Mutations in a minibinder modelled against a Roadblock/LAMTOR2 domain protein

The target was a Roadblock/LAMTOR2 domain-containing protein from Exilibacterium tricleocarpae: MSDSQKKDIDKQIRPVLRELNSTSNAMEASAVISRDGLSIASVMGTGVDPDRLGAMCAALLGLADTTAKELQRGELKQVLLDGAKGVLLLVHIGATHVLALAAKPNINLGMVLLEAKKTAQKLATII

The starting design was a 70-residue minibinder: SATERRIKVLKVQLEFFQNLYPKFDAAYQKAVADLGADSQLSKDLKTILNILTRFMKEKREQIAENEALL

Predicted structure:
Amino acid sequence: MSDSQKKDIDKQIRPVLRELNSTSNAMEASAVISRDGLSIASVMGTGVDPDRLGAMCAALLGLADTTAKELQRGELKQVLLDGAKGVLLLVHIGATHVLALAAKPNINLGMVLLEAKKTAQKLATII
Amino acid sequence: SATERRIKVLKVQLEFFQNLYPKFDAAYQKAVADLGADSQLSKDLKTILNILTRFMKEKREQIAENEALL
């Protein structure tokens, strides 16, 4: 993908991520990451290295996906990290990308999962 | 460069798996000691260790391939 194509994709993805983040005051950040761990677009605060975060999220999702298959749990639906200081949700965007969403611990988990899956379906048509 | 960026990402991913391996290995050794190697828990933990070993090998190979391009 050329540098010009990456800039065009970023411009199309960022408004979708902003809309997702506006769903609730508890949503803090979101990113689209390639399966290889490269950040494609993100809406998050300063002081975060999106490539390091992307690499870790993609590695975690890849491990979870493979583990679920090899332990006969079937196709992975999502990964949820429910931590004391917040939630990180990882869902697939098609076969080649990942949506990562960070939220405060008080967020409604059912709502965030539904909105994340809807957003991932929309992003799959753009990517 | 794009190659240097890719190497940095691969190294973070390798480190991620390397940090997990000893934790699962400790759990595996305890499961074997407590329940035996043939218990389902011991088998499942061994499967995870095998996946981690495979992923670390793949990341080391990808790093070497990309470093050769520099």
């Amino acid at each position: 993908m050329s540098d010009s194509q990456k800039k065009d994709i970023d411009k199309q993805i960022r408004p979708v991520l902003r809309e997702l983040n506006s769903t609730s005051n508890a949503m803090e950040a979101s990113a689209v990451i390639s399966r290889d761990g490269l950040s494609i677009a993100s809406v998050m605060g300063t002081g975060v290295d999106p490539d390091r975060l992307g690499a870790m999220c993609a590695a975690l999702l890849g491990l979870a996906d493979t583990t679920a298959k090899e332990l006969q749990r079937g196709e992975l639906k999502q990964v949820l990290l429910d931590g004391a200081k917040g939630v990180l949700l990882l869902v697939h965007i098609g076969a080649t990308h990942v949506l990562a969403l960070a939220a405060k611990p008080n967020i409604n988990l059912g709502m965030v999962l539904l909105e994340a899956k809807k957003t991932a379906q929309k992003l799959a048509t753009i990517i | 460069s794009a190659t240097e960026r890719r190497i940095k990402v691969l190294k973070v991913q390798l480190e991620f798996f390397q940090n997990l391996y000893p934790k699962f290995d400790a759990a595996y050794q305890k499961a074997v000691a407590d329940l035996g190697a043939d218990s389902q828990l011991s088998k499942d933990l061994k499967t995870i260790l095998n996946i981690l070993t495979r992923f670390m090998k793949e990341k080391r190979e990808q790093i070497a391939e990309n470093e050769a391009l520099l």

The site comprised a largely nonpolar helical stretch of the target from Ala55 to Leu71, the charged Asp51 and Arg52 just before it, and loop residues Asp36 to Ser39. The binder's first helix met the loop and the early part of this stretch, and its second helix covered Gly62 to Leu71. All structures and binding effects described here were computed, not measured. Each mutant was compared with the baseline, the best design up to that point.

As a variant of the starting design, p.Leu20Met + p.Ile51Lys was predicted to be a weaker binder. Binder Leu20 had only grazed target Leu63, whereas Ile51 had rested against target Thr66, Thr67 and Glu70. The mutant could not be placed reliably on the target. A charge may have been unwelcome at the packed position 51, but the two mutations were not separated.

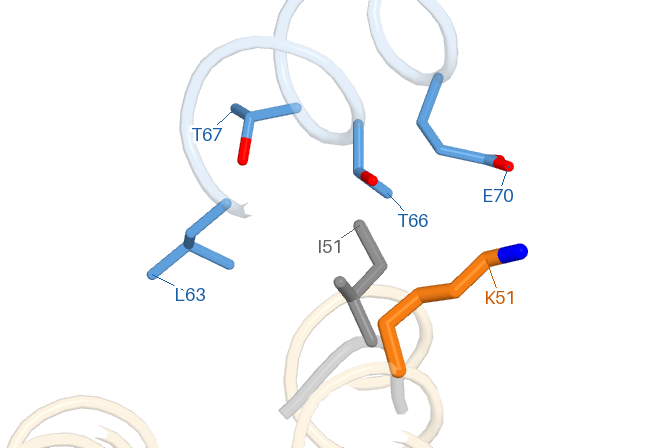
The p.Ile51Lys mutation by target Leu63, Thr66, Thr67 and Glu70, with the old side chain gray, the new one orange and target residues blue. Here and below, any dashes link polar atoms that lie close in one sampled model; the description keeps to bonds found in a majority of the models.

The p.Val9Leu + p.Thr47Phe mutant was expected to bind less strongly. Binder Val9 had sat against target Gly37 and Ala55, and Thr47 against target Leu71. No dependable complex emerged. Leucine branches farther from the backbone than valine, and phenylalanine is much bulkier than threonine, so either might have fitted poorly.

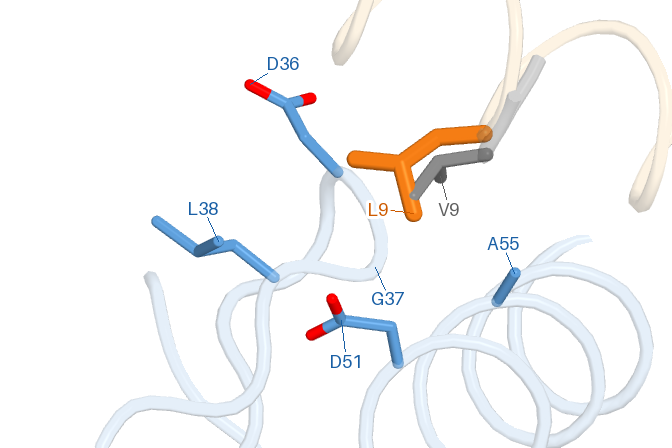
The p.Val9Leu mutation by target Gly37, Leu38 and Ala55.

After p.Lys8Tyr + p.Leu52Met, the modelled binder held the target more tightly, and this mutant became the baseline. Binder Lys8 had made no lasting contact, but Tyr8 hydrogen-bonded to target Asp49 and lay against Asp51 and Arg52. Met52, like the leucine before it, touched target Leu63. Elsewhere, binder Phe17 and Ile51 reached target Leu63 and Thr47 reached Glu70, while Arg6 lost its salt bridge to target Asp36. The tyrosine's contacts offered a plausible explanation, although Met52 may have contributed.

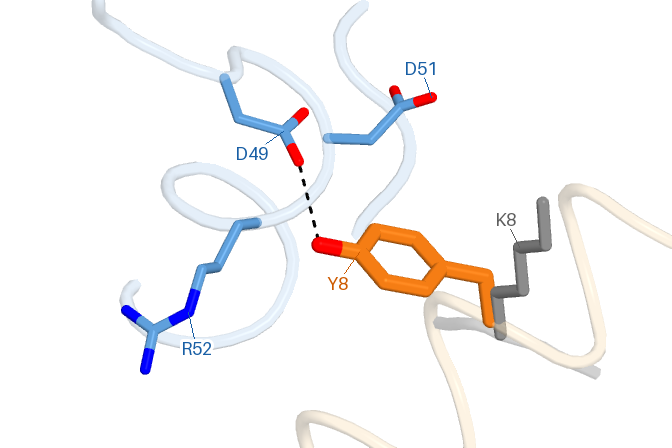
The p.Lys8Tyr mutation by target Asp49, Asp51 and Arg52.

The p.Arg5Gln + p.Val12Ala mutant was predicted to be less able to bind. Binder Arg5 had formed a salt bridge with target Asp51, hydrogen-bonded to the Ser39 backbone and leaned on Leu38 and Asp51. Val12 had covered target Arg52 and Ala55. The mutant's binding position was uncertain, perhaps because glutamine lacks the charge, alanine fills less space, or both.

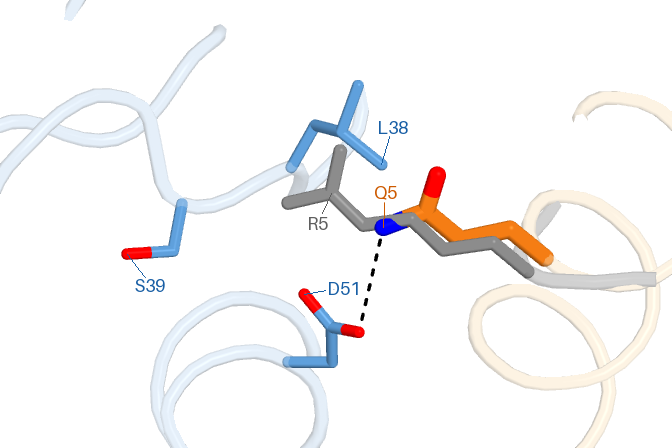
The p.Arg5Gln mutation by target Leu38, Ser39 and Asp51.

In the model, p.Phe17Tyr appeared to improve binding, and it was carried forward. Binder Phe17 had contacted target Ala59 and Leu63. Tyr17 gave up Leu63, stayed against Ala59 and gained a hydrogen bond to that residue's backbone. Since only a hydroxyl was added, this bond probably accounted for the gain.

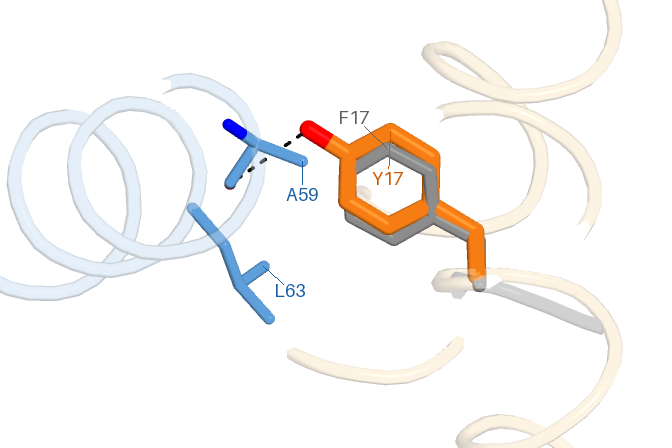
The p.Phe17Tyr mutation by target Ala59 and Leu63.

As a variant of this baseline, p.Tyr8Ile was a much weaker binder by prediction. Isoleucine kept none of the tyrosine's contacts with target Asp49, Asp51 and Arg52, and binder Arg5 also lost its packing against Asp51. This single mutation isolated the value of Tyr8, suggesting that the charged patch needed the reach and hydroxyl of tyrosine rather than just a nonpolar group.

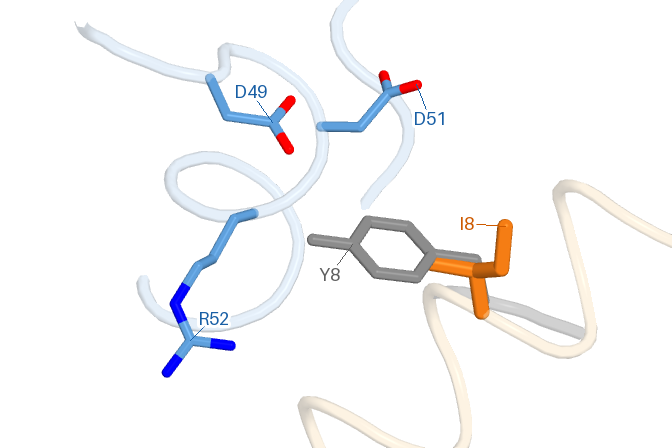
The p.Tyr8Ile mutation by target Asp49, Asp51 and Arg52.

The p.Val9Asp + p.Phe16Ile mutant was expected to bind far less strongly. Binder Val9 had nestled among target Gly37, Leu38 and Ala55, and Phe16 had covered target Ala59 and Leu60. The model found no convincing bound arrangement. Burying a carboxylate on a nonpolar surface is costly and isoleucine is shorter than phenylalanine, so either could have been responsible.

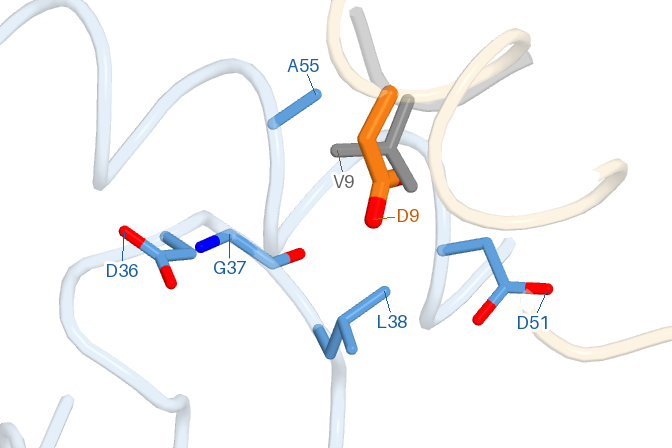
The p.Val9Asp mutation by target Gly37, Leu38 and Ala55.

After p.Arg5His + p.Phe16Tyr, the binder's predicted hold was far looser, and its placement was unreliable. Histidine, short and mostly neutral, was unlikely to reproduce the bonds from binder Arg5 to target Asp51 and Ser39. Tyr16 added a hydroxyl where the ring had met the nonpolar target Ala59 and Leu60. Their separate effects remained unknown.

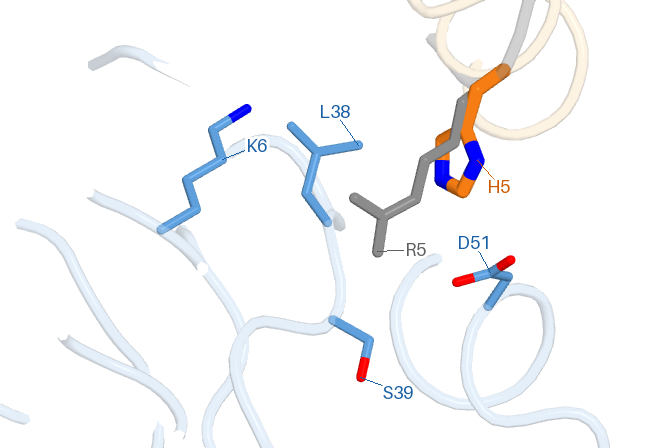
The p.Arg5His mutation by target Leu38, Ser39 and Asp51.

The p.Arg5Leu + p.Tyr17Asp mutations were computed to leave the binder much less able to bind. Binder Leu5 still lay against target Leu38 and Asp51 but made neither the salt bridge nor the bond to Ser39. Asp17 scarcely reached target Ala59 and lost the backbone hydrogen bond. Binder Gln13 also lost its bond to the target Ala55 backbone, and a new contact between Phe16 and target Met56 apparently did not offset these polar losses.

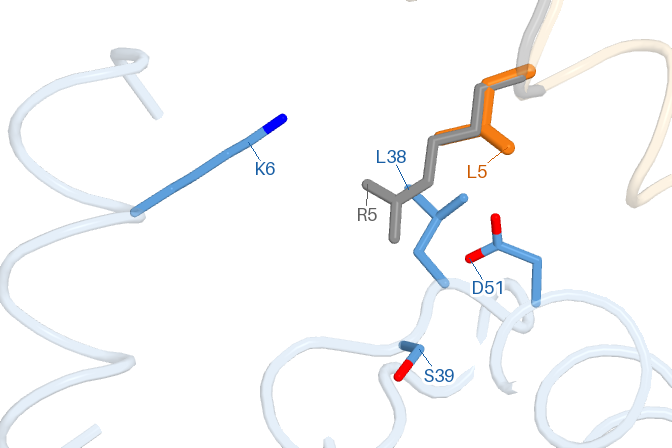
The p.Arg5Leu mutation by target Leu38, Ser39 and Asp51.

In the model, p.Thr3Ile appeared to make binding neither better nor worse, and it was not kept. Neither threonine nor isoleucine at binder position 3 engaged the target consistently.

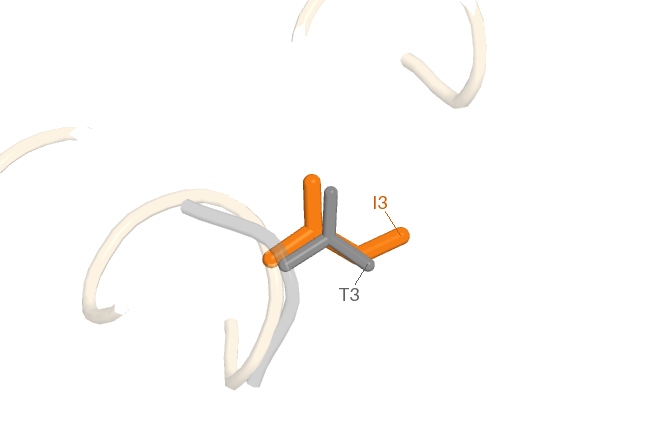
The p.Thr3Ile mutation, with no target residue near enough to draw.

Relative to the baseline, p.Phe16Leu + p.Tyr17Phe was predicted to be a much weaker binder. Binder Leu16 retained target Leu60 but no longer reached Ala59. Phe17 lay against target Ala59 and Leu63 without the hydrogen bond. Phenylalanine had already fared worse than tyrosine at position 17, so the smaller side chain at 16 could not be assigned the whole loss.

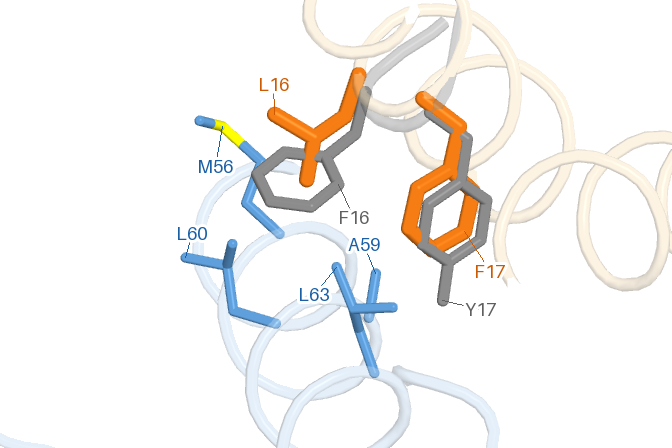
The p.Phe16Leu + p.Tyr17Phe mutations by target Ala59, Leu60 and Leu63.

The p.Leu69Gln mutant was expected to bind about as strongly as the baseline, which stood. This position, near the end of the binder's second helix, had no stable target contact with either side chain.

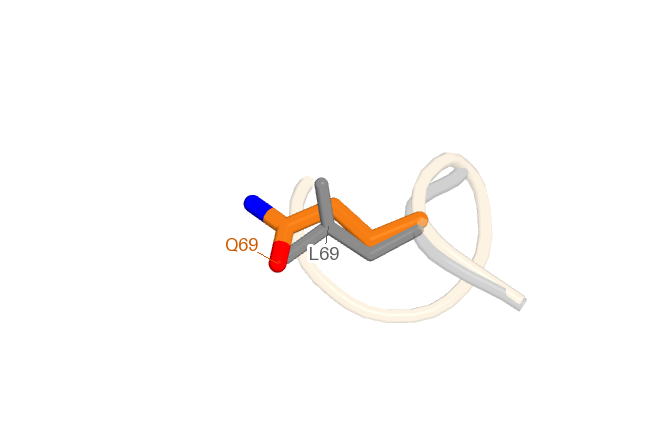
The p.Leu69Gln mutation, with no target residue within drawing range.

After p.Tyr17Phe + p.Phe55Ile, the modelled binder held on far more loosely. Position 17 again lost its bond to target Ala59. Binder Phe55 had spanned target Gly62, Leu63 and Thr66, whereas Ile55 touched only Leu63, and Tyr8 also slipped off target Arg52. A broad ring may suit the flat surface at the glycine, although the change at 55 was not tested alone.

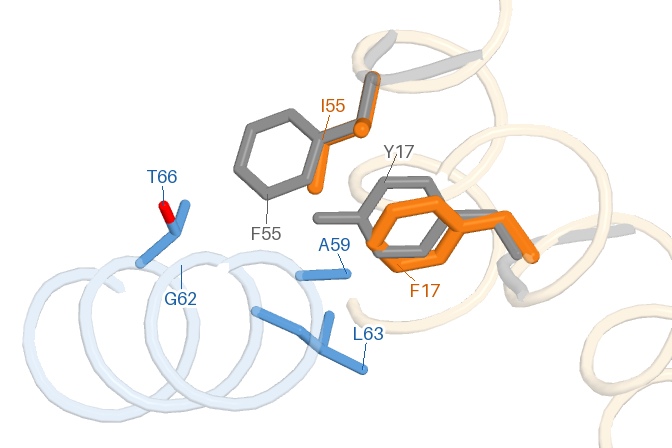
The p.Tyr17Phe + p.Phe55Ile mutations by target Ala59, Gly62, Leu63 and Thr66.

The p.Val9Ile + p.Asp44Ile mutant was predicted to be better able to bind and became the baseline. The partners were unchanged, with target Gly37, Leu38 and Ala55 at binder position 9 and target Leu71 at position 44, so the contacts alone did not explain the gain. Ile9 may have filled more space while keeping the branching near the backbone that leucine lacks, and Ile44 may have suited Leu71 better than a charged aspartate. Neither mutation was isolated.

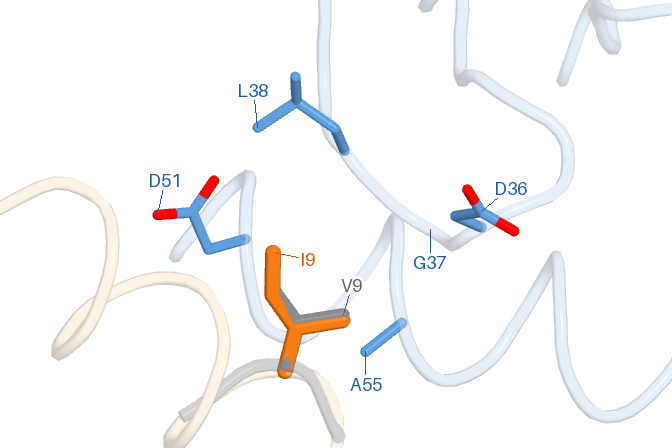
The p.Val9Ile mutation by target Gly37, Leu38 and Ala55.

In the model, p.Lys43Gln appeared to leave binding much as it was, and it was not adopted. Although next to binder Ile44, position 43 made no persistent target contact, charged or neutral.

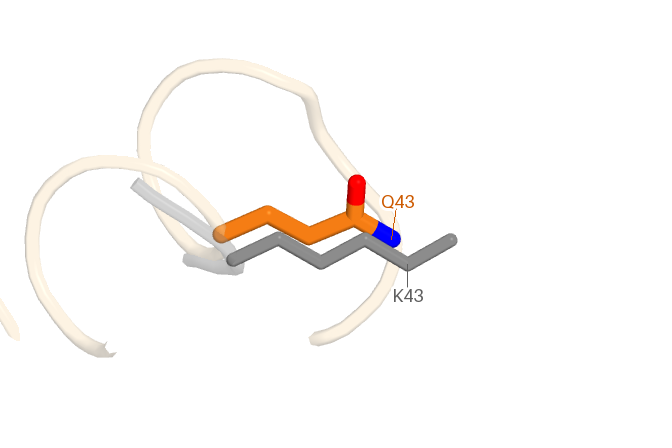
The p.Lys43Gln mutation, with no target residue close enough to show.

As a variant of the baseline, p.Thr3Ile + p.Ile7Leu was computed to be an about equally effective binder and was not retained. Both positions stayed out of regular contact with the target before and after mutation.

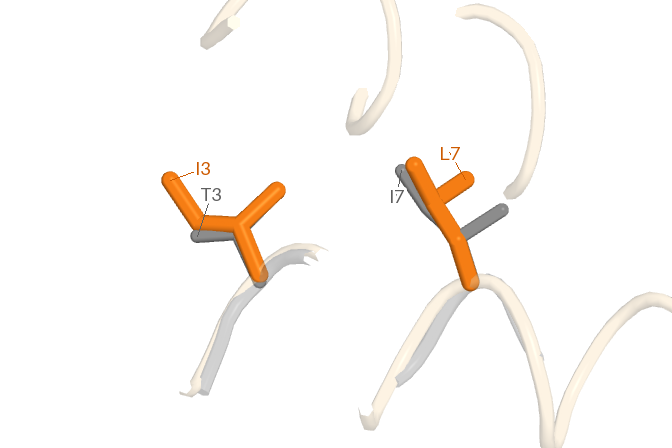
The p.Thr3Ile + p.Ile7Leu mutations, with no target residue near enough to appear.

The best design carried p.Lys8Tyr + p.Val9Ile + p.Phe17Tyr + p.Asp44Ile + p.Leu52Met, had a confidently modelled interface and was predicted to bind far better than the start: SATERRIYILKVQLEFYQNLYPKFDAAYQKAVADLGADSQLSKILKTILNIMTRFMKEKREQIAENEALL

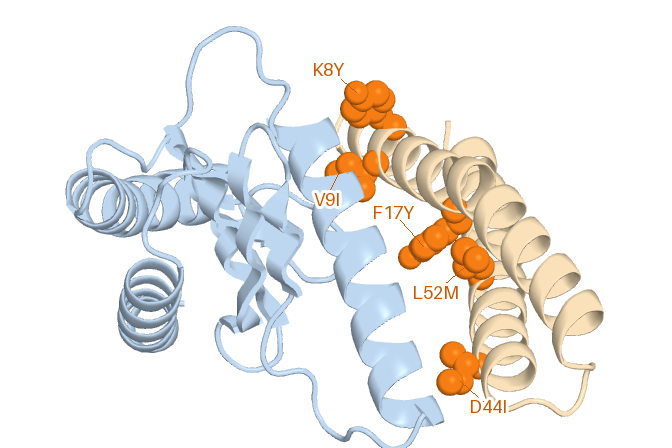
The final complex, with the target pale blue, the binder pale orange and side chains that differ from the start as orange spheres.

On the binder's first helix, the predictions favored side chains that both packed and made polar bonds. The clearest cases were Tyr8, reaching target Asp49, and Tyr17, reaching the target Ala59 backbone. Arg5 against target Asp51 and Ser39 also appeared important, as did Phe16 over Ala59 and Leu60, although both were only replaced alongside other mutations. Ile9 and Val12 supplied compact nonpolar packing around target Ala55. Binder Arg6 and Gln13 bonded to target backbone and Glu15 paired with target Arg52, but these were never varied.

On the second helix, the favored design presented a nonpolar face: Ile44 at target Leu71, Ile48 and Ile51 at Thr67, and Met52 and Phe55 at Leu63, bordered by a salt bridge from Arg54 to target Glu70. The predictions argued against replacing either tyrosine and, less directly, against losing Arg5, shrinking positions 12, 16 or 55, adding bulk at 47, or placing charge at 9 or 51. The substitutions tried at positions 3, 7, 43 and 69 made little predicted difference.